# Nanobody variants against ArsD

The target is the arsenical resistance operon transcriptional repressor ArsD from Bacillota, and the binder is a nanobody; each chain is numbered sequentially from its first residue.

Target sequence: MKKMYIYEGAMCCSTGVCGPSPDEELMRVSTLVDKLKKSGASIERYNLTNNTKEFVENKTVNSLLDEKGEDVLPVVIVDDEVVMTAKYPSNEEFYEMLFLDGDAIEETNNDGGSCCSGSGCCC

Starting nanobody: QVQLQESGGGLVQAGGSLRLSCAASGSSHSLDNMGWYRQAPGKQREFVAISYETLRIVAGSVKGRFTISRDNAKNTVYLQMNSLEPEDTAVYYCNVVVDGQQYWGQGTQVTVSA

Co-folded model of the target and the binder:
């Protein structure tokens, strides 16, 4: 199971929605992340205002901030690899980063020993 | 209960400089971060600068013009604002985080005339 970390820009509150005109992209991301987490995805969000310690402790993120400043955010990390900077993934990209490739295929099909002993469900 | 006292705002002509100060009191614990935000009328409050340990970050719109500094012995954060422009006109708010809780100052008005 892949782990995603999203290091986000400074926010007036923990959800990133502040003021009278909420950012539509941040609302989209929050809605999708909540949905994905309910489906079992491992996604952690840190923002510069509330979670500054996590930015300093991650050497990769800290170095990006030193080099490029706040404009490098958001930084998306999947399994310790930076996969995106300076923008949020699209809904499609979120699914691709978390679920695309063969991560689940071997598990769903290759538990054949148990399944084959039950008649007709494997291969 | 953390109390924040901001100072240094005022009226300045374009190209001028101001230095804001914010002193935090009422905390017996180390502060996580200290920073500055601003809000122009009818706009969302926006990030200006943040400091934590050795980390110093300013917003892209003020990079090269604004510098954040911090005196941990005084629990005070400073914002040096140079080359001010009329679009920098806003109420500037100090923000601190103590034990995961955000605290805000009352705001200080900065007005930059053309």
């Amino acid at each position: 199971m892949k782990k995603m970390y999203i290091y986000e820009g400074a926010m007036c509150c923990s959800t990133g929605v502040c003021g009278p005109s909420p950012d539509e992209e941040l609302m989209r991301v929050s809605t999708l992340v909540d949905k994905l987490k309910k489906s079992g995805a491992s996604i952690e969000r840190y923002n510069l205002t509330n979670n500054t310690k996590e930015f300093v402790e991650n050497k990769t993120v800290n170095s990006l901030l030193d080099e490029k400043g706040e404009d490098v955010l958001p930084v998306v990390i999947v399994d310790d690899e930076v996969v995106m900077t300076a923008k949020y993934p699209s809904n499609e990209e979120f699914y691709e980063m978390l679920f695309l490739d063969g991560d689940a295929i071997e598990e769903t099909n290759n538990d054949g020993g148990s399944c084959c002993s039950g008649s007709g469900c494997c291969c | 209960q953390v109390q924040l006292q901001e100072s240094g705002g005022g009226l300045v002509q374009a190209g001028g400089s101001l230095r804001l100060s914010c002193a935090a009191s009422g905390s017996s614990h180390s502060l996580d971060n200290m920073g500055w935000y601003r809000q122009a009328p009818g706009k969302q409050r926006e990030f200006v600068a943040i400091s934590y340990e050795t980390l110093r970050i300013v917003a892209g719109s003020v990079k090269g013009r604004f510098t954040i500094s911090r005196d941990n012995a005084k629990n005070t954060v400073y914002l040096q604002m140079n080359s001010l422009e009329p679009e920098d006109t806003a109420v500037y708010y100090c923000n601190v985080v103590v034990d995961g809780q955000q605290y805000w100052g009352q705001g200080t008005q900065v007005t930059v005339s053309a």

Every structure and every effect described here was computed; no binding was measured.

## CDR2 by the target's helix, CDR3 by its loops

The first variant carried Y52R, in CDR2. In the starting design, the binder's Y52 lay against T52, K53 and V56 on a helix of the target. Given Y52R, the variant was expected to fall short of the best design so far in binding the target, so the starting design stayed in place. The model gave no reliable placement for R52, so its new contacts could not be read. A likely reason is charge: arginine and the target's K53 are both positive, whereas tyrosine offered a neutral aromatic ring.

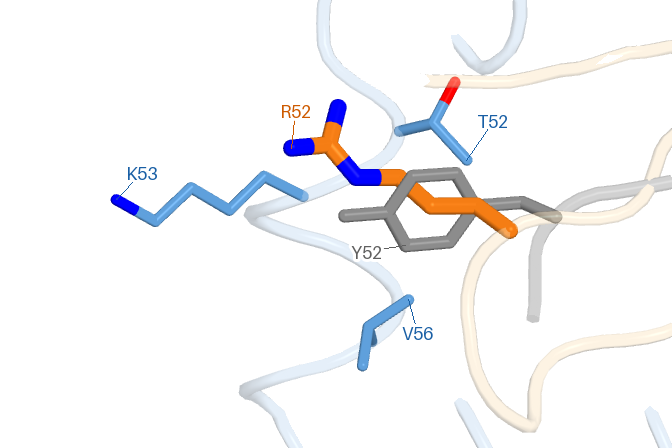
Close-up of Y52R, with the old side chain in gray, the new one in orange and target residues T52, K53 and V56 in blue. These views use one predicted model apiece and draw its polar contacts as dashes; the discussion ignores those that don't recur across predictions.

The next variant combined D99G + Q102W, both in CDR3. D99 had no lasting contact with the target, while Q102 packed against the target's T49 and N50 and hydrogen-bonded to N50. Engineered into the best design so far, the pair was predicted to preserve binding to the target, and it was not carried forward. W102 kept the hydrogen bond to N50 and spread over M11, C13, S14 and T49. Nearby, the binder's Y37 left A10 for C12 and the backbone of M11. The larger aromatic surface touched more of the loop, yet the contacts do not explain why this brought no predicted gain.

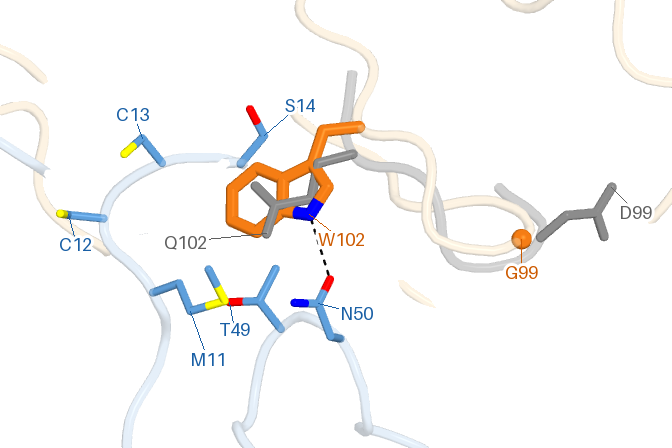
Close-up of Q102W and D99G, with target residues M11, C12, C13, S14, T49 and N50.

V58I followed, near the end of CDR2. V58 only grazed the target's E70. V58I on the target: a probable wash, by prediction, and the starting design remained the reference. I58 still only grazed E70, and the binder's Q102 no longer packed on N50, though that residue was unchanged. Isoleucine is just slightly larger than valine and equally nonpolar, so a small effect is plausible at a position with so little contact.

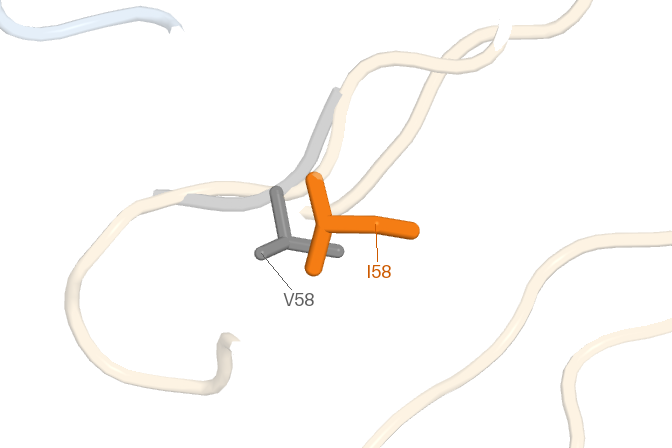
Close-up of V58I; no target residue is close enough to be drawn.

V97D then placed a charge in CDR3, where V97 had made light contact with the target's T49. The V97D variant probably bound less strongly, according to the prediction, and was set aside. No trustworthy pose emerged for D97, so its contacts remain unknown. Aspartate replaces a small nonpolar side chain with a negatively charged one, and the likely cost is a charge with no evident partner at this spot.

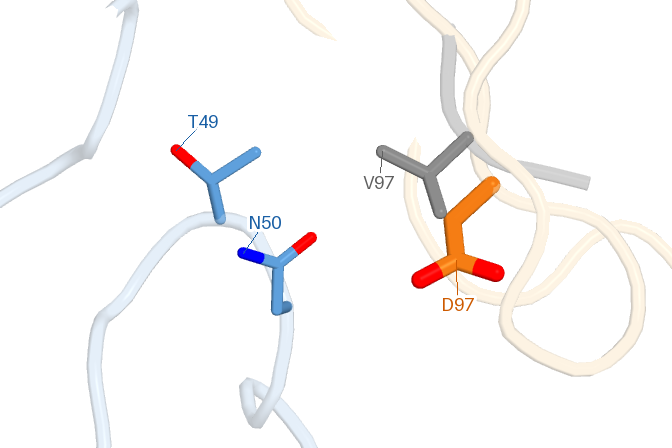
Close-up of V97D, with target residues T49 and N50.

## CDR1 with CDR3, then the far end of CDR2

N33S + Q102W joined a CDR1 mutation to the tryptophan already seen in CDR3. N33 had hydrogen-bonded to the target's T52 and to the backbone of T49; Q102 had its packing on T49 and N50 and its hydrogen bond to N50. Seemingly, the variant's predicted affinity for the target, compared with that of the best design so far, was the same, and neither mutation was kept. S33 merely brushed T49 and T52, without the hydrogen bonds. W102 packed on M11, C12, C13, S14, T49 and N50 and still hydrogen-bonded to N50. The polar contacts lost at one position may have been offset by the aromatic packing gained at the other.

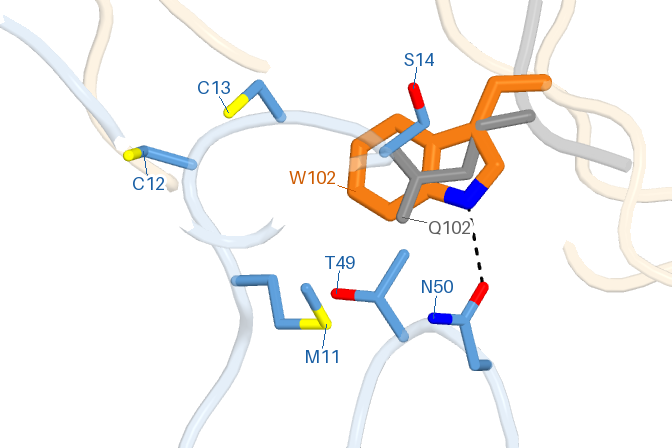
Close-up of Q102W, with target residues M11, C12, C13, S14, T49 and N50.

I57L changed only the branching of a nonpolar side chain in CDR2. I57 had packed on the target's L65 and E70. With I57L, the binder appeared, in the prediction, to bind the target more tightly, and I57L was carried forward as part of the new best design so far. L57 packed on L48, G69 and E70, giving up L65. Leucine has the same size as isoleucine but a different shape, which probably let it fit this mostly nonpolar patch better.

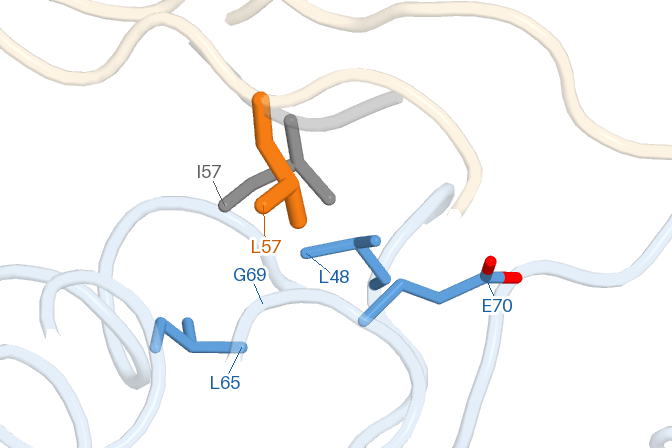
Close-up of I57L, with target residues L48, L65, G69 and E70.

## The middle of CDR2 and its neighbors

I50P + L55R + V97I changed two CDR2 positions and one in CDR3. The binder's I50 packed on the target's L48, L55 packed on V56, and V97 lightly touched T49. Given these three mutations, the variant was expected to fall far short of the best design so far in binding the target, which therefore stood unchanged. None of the three new side chains had a dependable placement. Proline restricts the backbone and arginine puts a charge where a nonpolar side chain had met V56; either could have contributed, but the combination does not show which mutation did the harm.

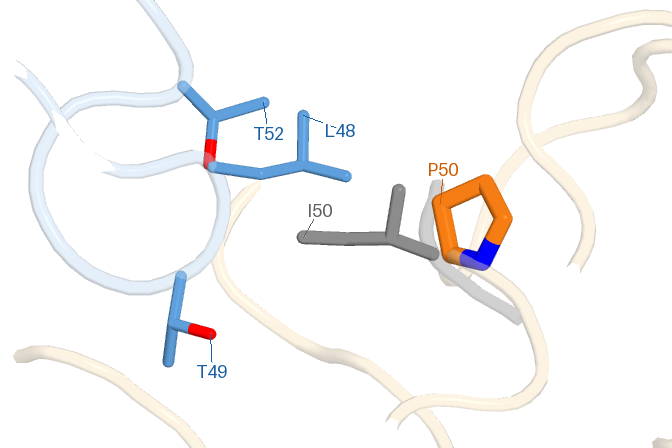
Close-up of I50P, laid onto the earlier design's pose, with target residues L48, T49 and T52.

Y52M + L55Y altered two CDR2 residues facing the same target helix. Y52 had packed on T52, K53 and V56, and L55 on V56. Engineered into the best design so far, the pair was predicted to loosen binding to the target, and neither mutation was retained. M52 still packed on T52 and K53 but not V56, while Y55 kept to V56. The binder's L57 also lost its packing on L48, G69 and E70. The loss of nonpolar contact is a plausible cause, although the two mutations cannot be judged separately.

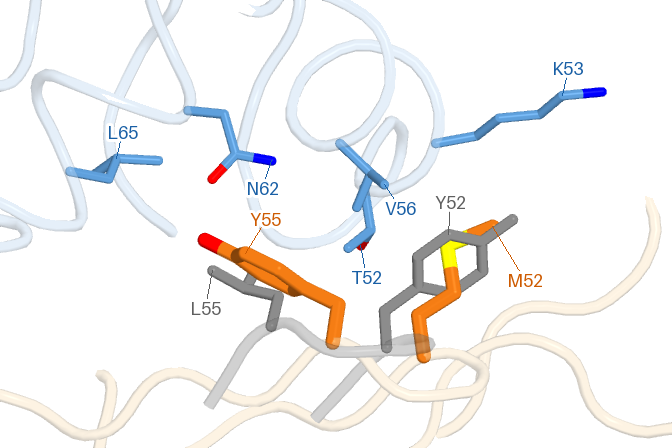
Close-up of Y52M and L55Y, with target residues T52, K53, V56, N62 and L65.

L57N + Q102H paired a CDR2 mutation with one in CDR3. L57 packed on the target's L48, G69 and E70; Q102 packed on T49 and N50 and hydrogen-bonded to N50. L57N + Q102H on the target: a probable impairment, by prediction, so L57 and Q102 both stayed. N57 hydrogen-bonded to the backbone of L65 but no longer packed on the patch, and H102 kept only its hydrogen bond to N50. Polar asparagine probably suited the nonpolar surroundings poorly, but histidine may share the blame.

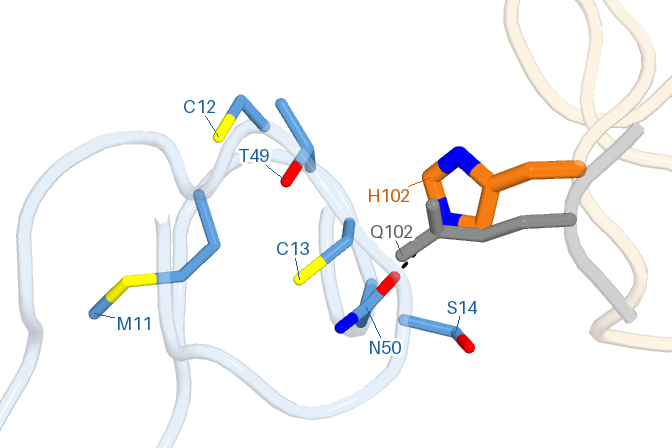
Close-up of Q102H, with target residues M11, C12, C13, S14, T49 and N50.

## The CDR2 edge, the L55 pocket and CDR1

A59T lay at the edge of CDR2, where A59 just reached the target's E70. The A59T variant probably bound as strongly, according to the prediction, and A59 was kept. T59 formed a hydrogen bond to E70. That added polar contact brought no predicted advantage, perhaps because a hydrogen bond at an exposed edge largely replaces one with water.

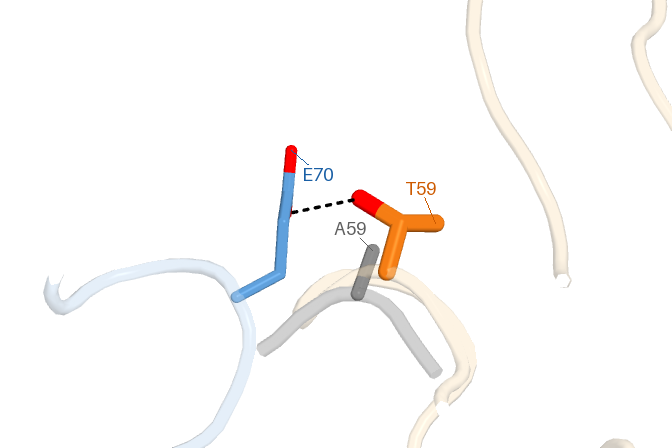
Close-up of A59T, with target residue E70.

S28I + L55W came next. S28, in CDR1, had no stable contact with the target; L55, in CDR2, packed on V56. Seemingly, the variant's predicted affinity for the target, compared with that of the best design so far, was higher, and both mutations were carried forward. I28 still had no lasting contact. W55 packed on L48, T52, V56 and L65 and hydrogen-bonded to N62, while the binder's L57 lost its packing on G69. Tryptophan's large aromatic surface is the likelier source of the gain, though S28I was never tested apart from it.

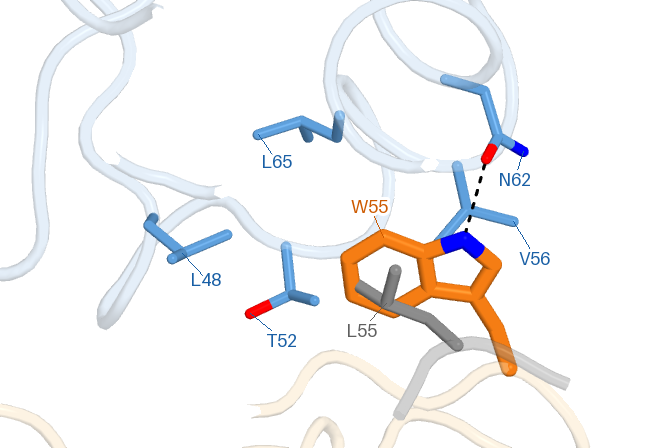
Close-up of L55W, with target residues L48, T52, V56, N62 and L65.

S30E + D32E + N33S changed three CDR1 positions. S30 and D32 lacked steady contact with the target, while N33 packed on T52 and hydrogen-bonded to T52 and to the backbone of T49. With these mutations, the binder appeared, in the prediction, to bind the target just as tightly, and none was adopted. E30 and E32 made no steady contact either, and S33 only skimmed T49 and T52. The contacts alone would suggest a loss from the shorter serine, so they do not explain the even result.

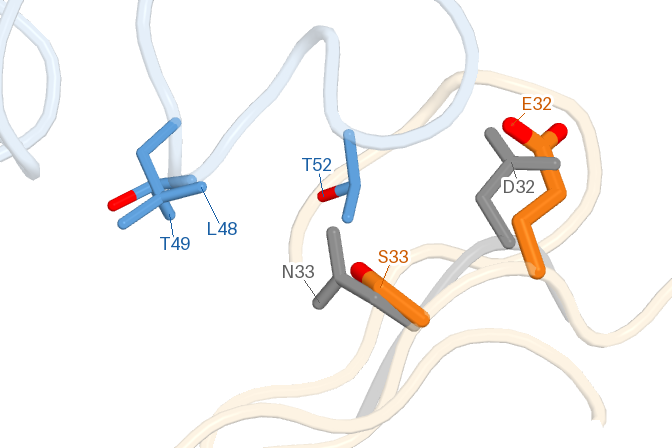
Close-up of N33S and D32E, with target residues L48, T49 and T52.

## The CDR2 center with the CDR3 tip

I50Y + W55Y + G100A touched both loops. I50 packed on the target's L48; W55 packed on L48, T52, V56 and L65 and hydrogen-bonded to N62; G100, in CDR3, made slight contact with N50. Given these three mutations, the variant was expected to fall far short of the best design so far in binding the target, and all three were dropped. The model settled on no convincing placement for the new side chains. Tyrosine is bulkier than isoleucine at position 50 and smaller than tryptophan at position 55, so either change could have upset the packing, but the combination does not separate them.

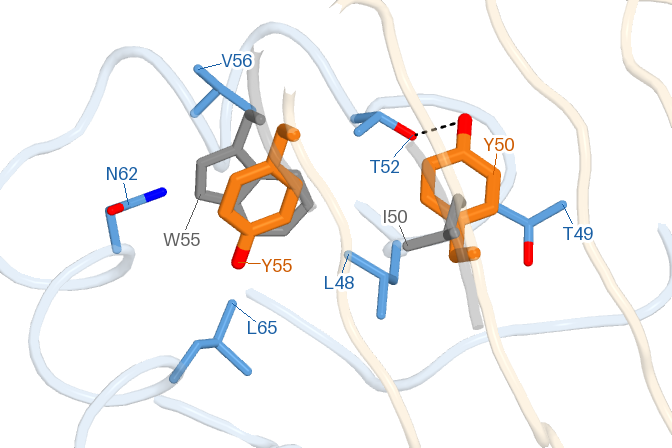
Close-up of W55Y and I50Y, with target residues L48, T49, T52, V56, N62 and L65.

Q101L replaced a polar CDR3 side chain with a nonpolar one. Q101 had no durable contact with the target. Engineered into the best design so far, Q101L was predicted to preserve binding to the target, and Q101 stayed. L101 found no steady contact either, which fits a position that matters little to the interface.

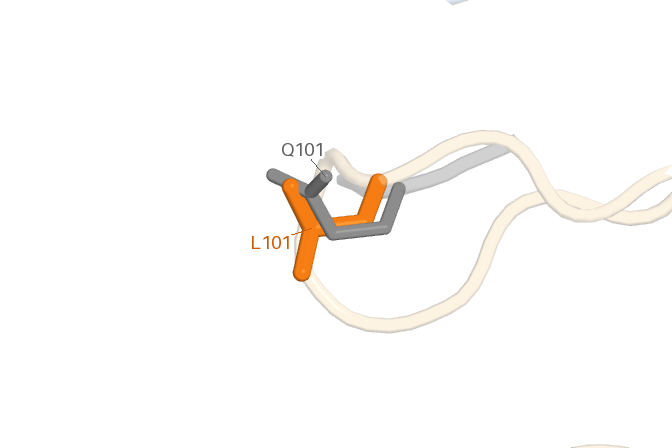
Close-up of Q101L; no target residue is close enough to be drawn.

## CDR1 and CDR2 together, then residues off the interface

N33S + L57V returned to two earlier positions. N33 packed on the target's T52 and hydrogen-bonded to T52 and to the backbone of T49; L57 now had only light contact with L48, L65 and E70. N33S + L57V on the target: a probable impairment, by prediction, and both original residues remained. S33 packed on T52 without the hydrogen bonds, and V57 just grazed E70, while the binder's W55 gained packing on the target's F55. Valine's shorter side chain probably reached less of the nonpolar patch, but the share owed to N33S is unresolved.

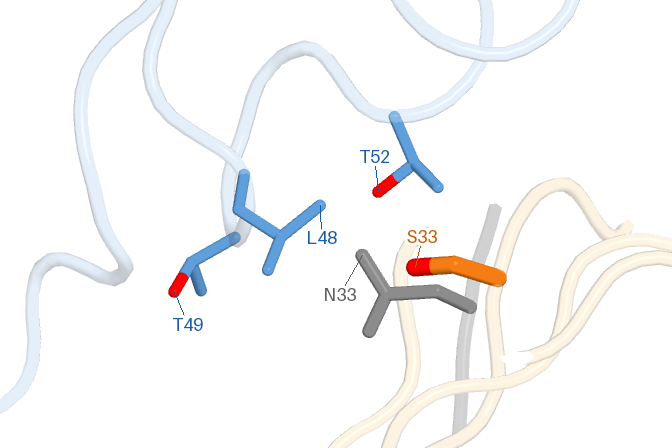
Close-up of N33S, with target residues L48, T49 and T52.

S30E + L31A + V98I changed two CDR1 residues and one in CDR3. None of the three original side chains had steady contact with the target. The variant probably bound more strongly, according to the prediction, and all three mutations were carried forward. The new side chains made no steady contact either. Elsewhere, the binder's Y37 packed on C18 and the backbone of R45 hydrogen-bonded to the backbone of G19, while Q102 lost its packing on N50. The effect may be indirect, but the contacts do not establish how, or which mutation was responsible.

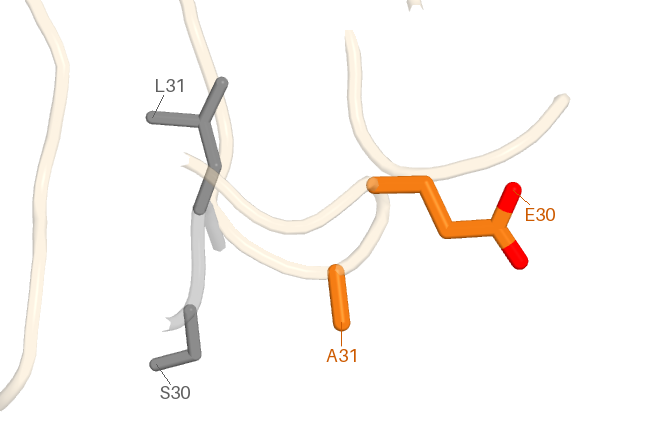
Close-up of S30E and L31A, with the old binder laid onto the new pose; no target residue is close enough to be drawn.

That last variant was the best overall, predicted to bind far better than the starting design. It carries S28I, S30E, L31A, L55W, I57L and V98I.

Final nanobody: QVQLQESGGGLVQAGGSLRLSCAASGSIHEADNMGWYRQAPGKQREFVAISYETWRLVAGSVKGRFTISRDNAKNTVYLQMNSLEPEDTAVYYCNVVIDGQQYWGQGTQVTVSA

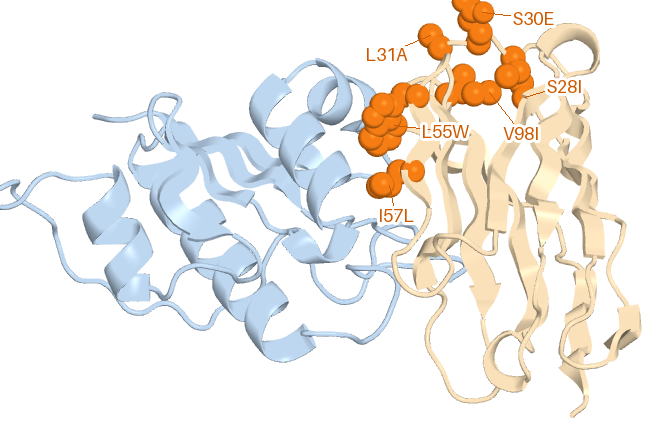
The whole final complex, with the target in pale blue, the binder in pale orange and the side chains that differ from the start as orange spheres.

## What this target wants from a binder

The predictions favor a CDR2 that covers the target's helices with mostly nonpolar and aromatic side chains. At position 52, tyrosine suits T52, K53 and V56; arginine fared worse, and methionine did so alongside L55Y. At 55, tryptophan is favored for its reach across T52, V56, N62 and L65, with the reservation that it arrived with S28I. At 57, leucine outdid isoleucine on its own; asparagine and valine appeared only in weaker pairs. Isoleucine at 50 is the safer choice, since proline and tyrosine there both belonged to much weaker triples.

Around the target's loops, Q102 combines packing on T49 with hydrogen bonds to N50 and the backbones of M11 and C13. Tryptophan there was tolerated without a predicted gain, so more contact is not always better. N33 supplies hydrogen bonds to T52 and the backbone of T49, although serine was twice neutral in combination. Framework residues Y37, Q44, R45, F47 and W104 complete the contact with the loops, but were never varied.

The predictions advise against a negative charge at 97 and, more tentatively, a positive one at 55. Positions 58, 59 and 101 seem permissive for the changes tried. The benefit of S30E + L31A + V98I is best treated as belonging to the set, because no contact explains it and S30E brought no gain in its earlier combination.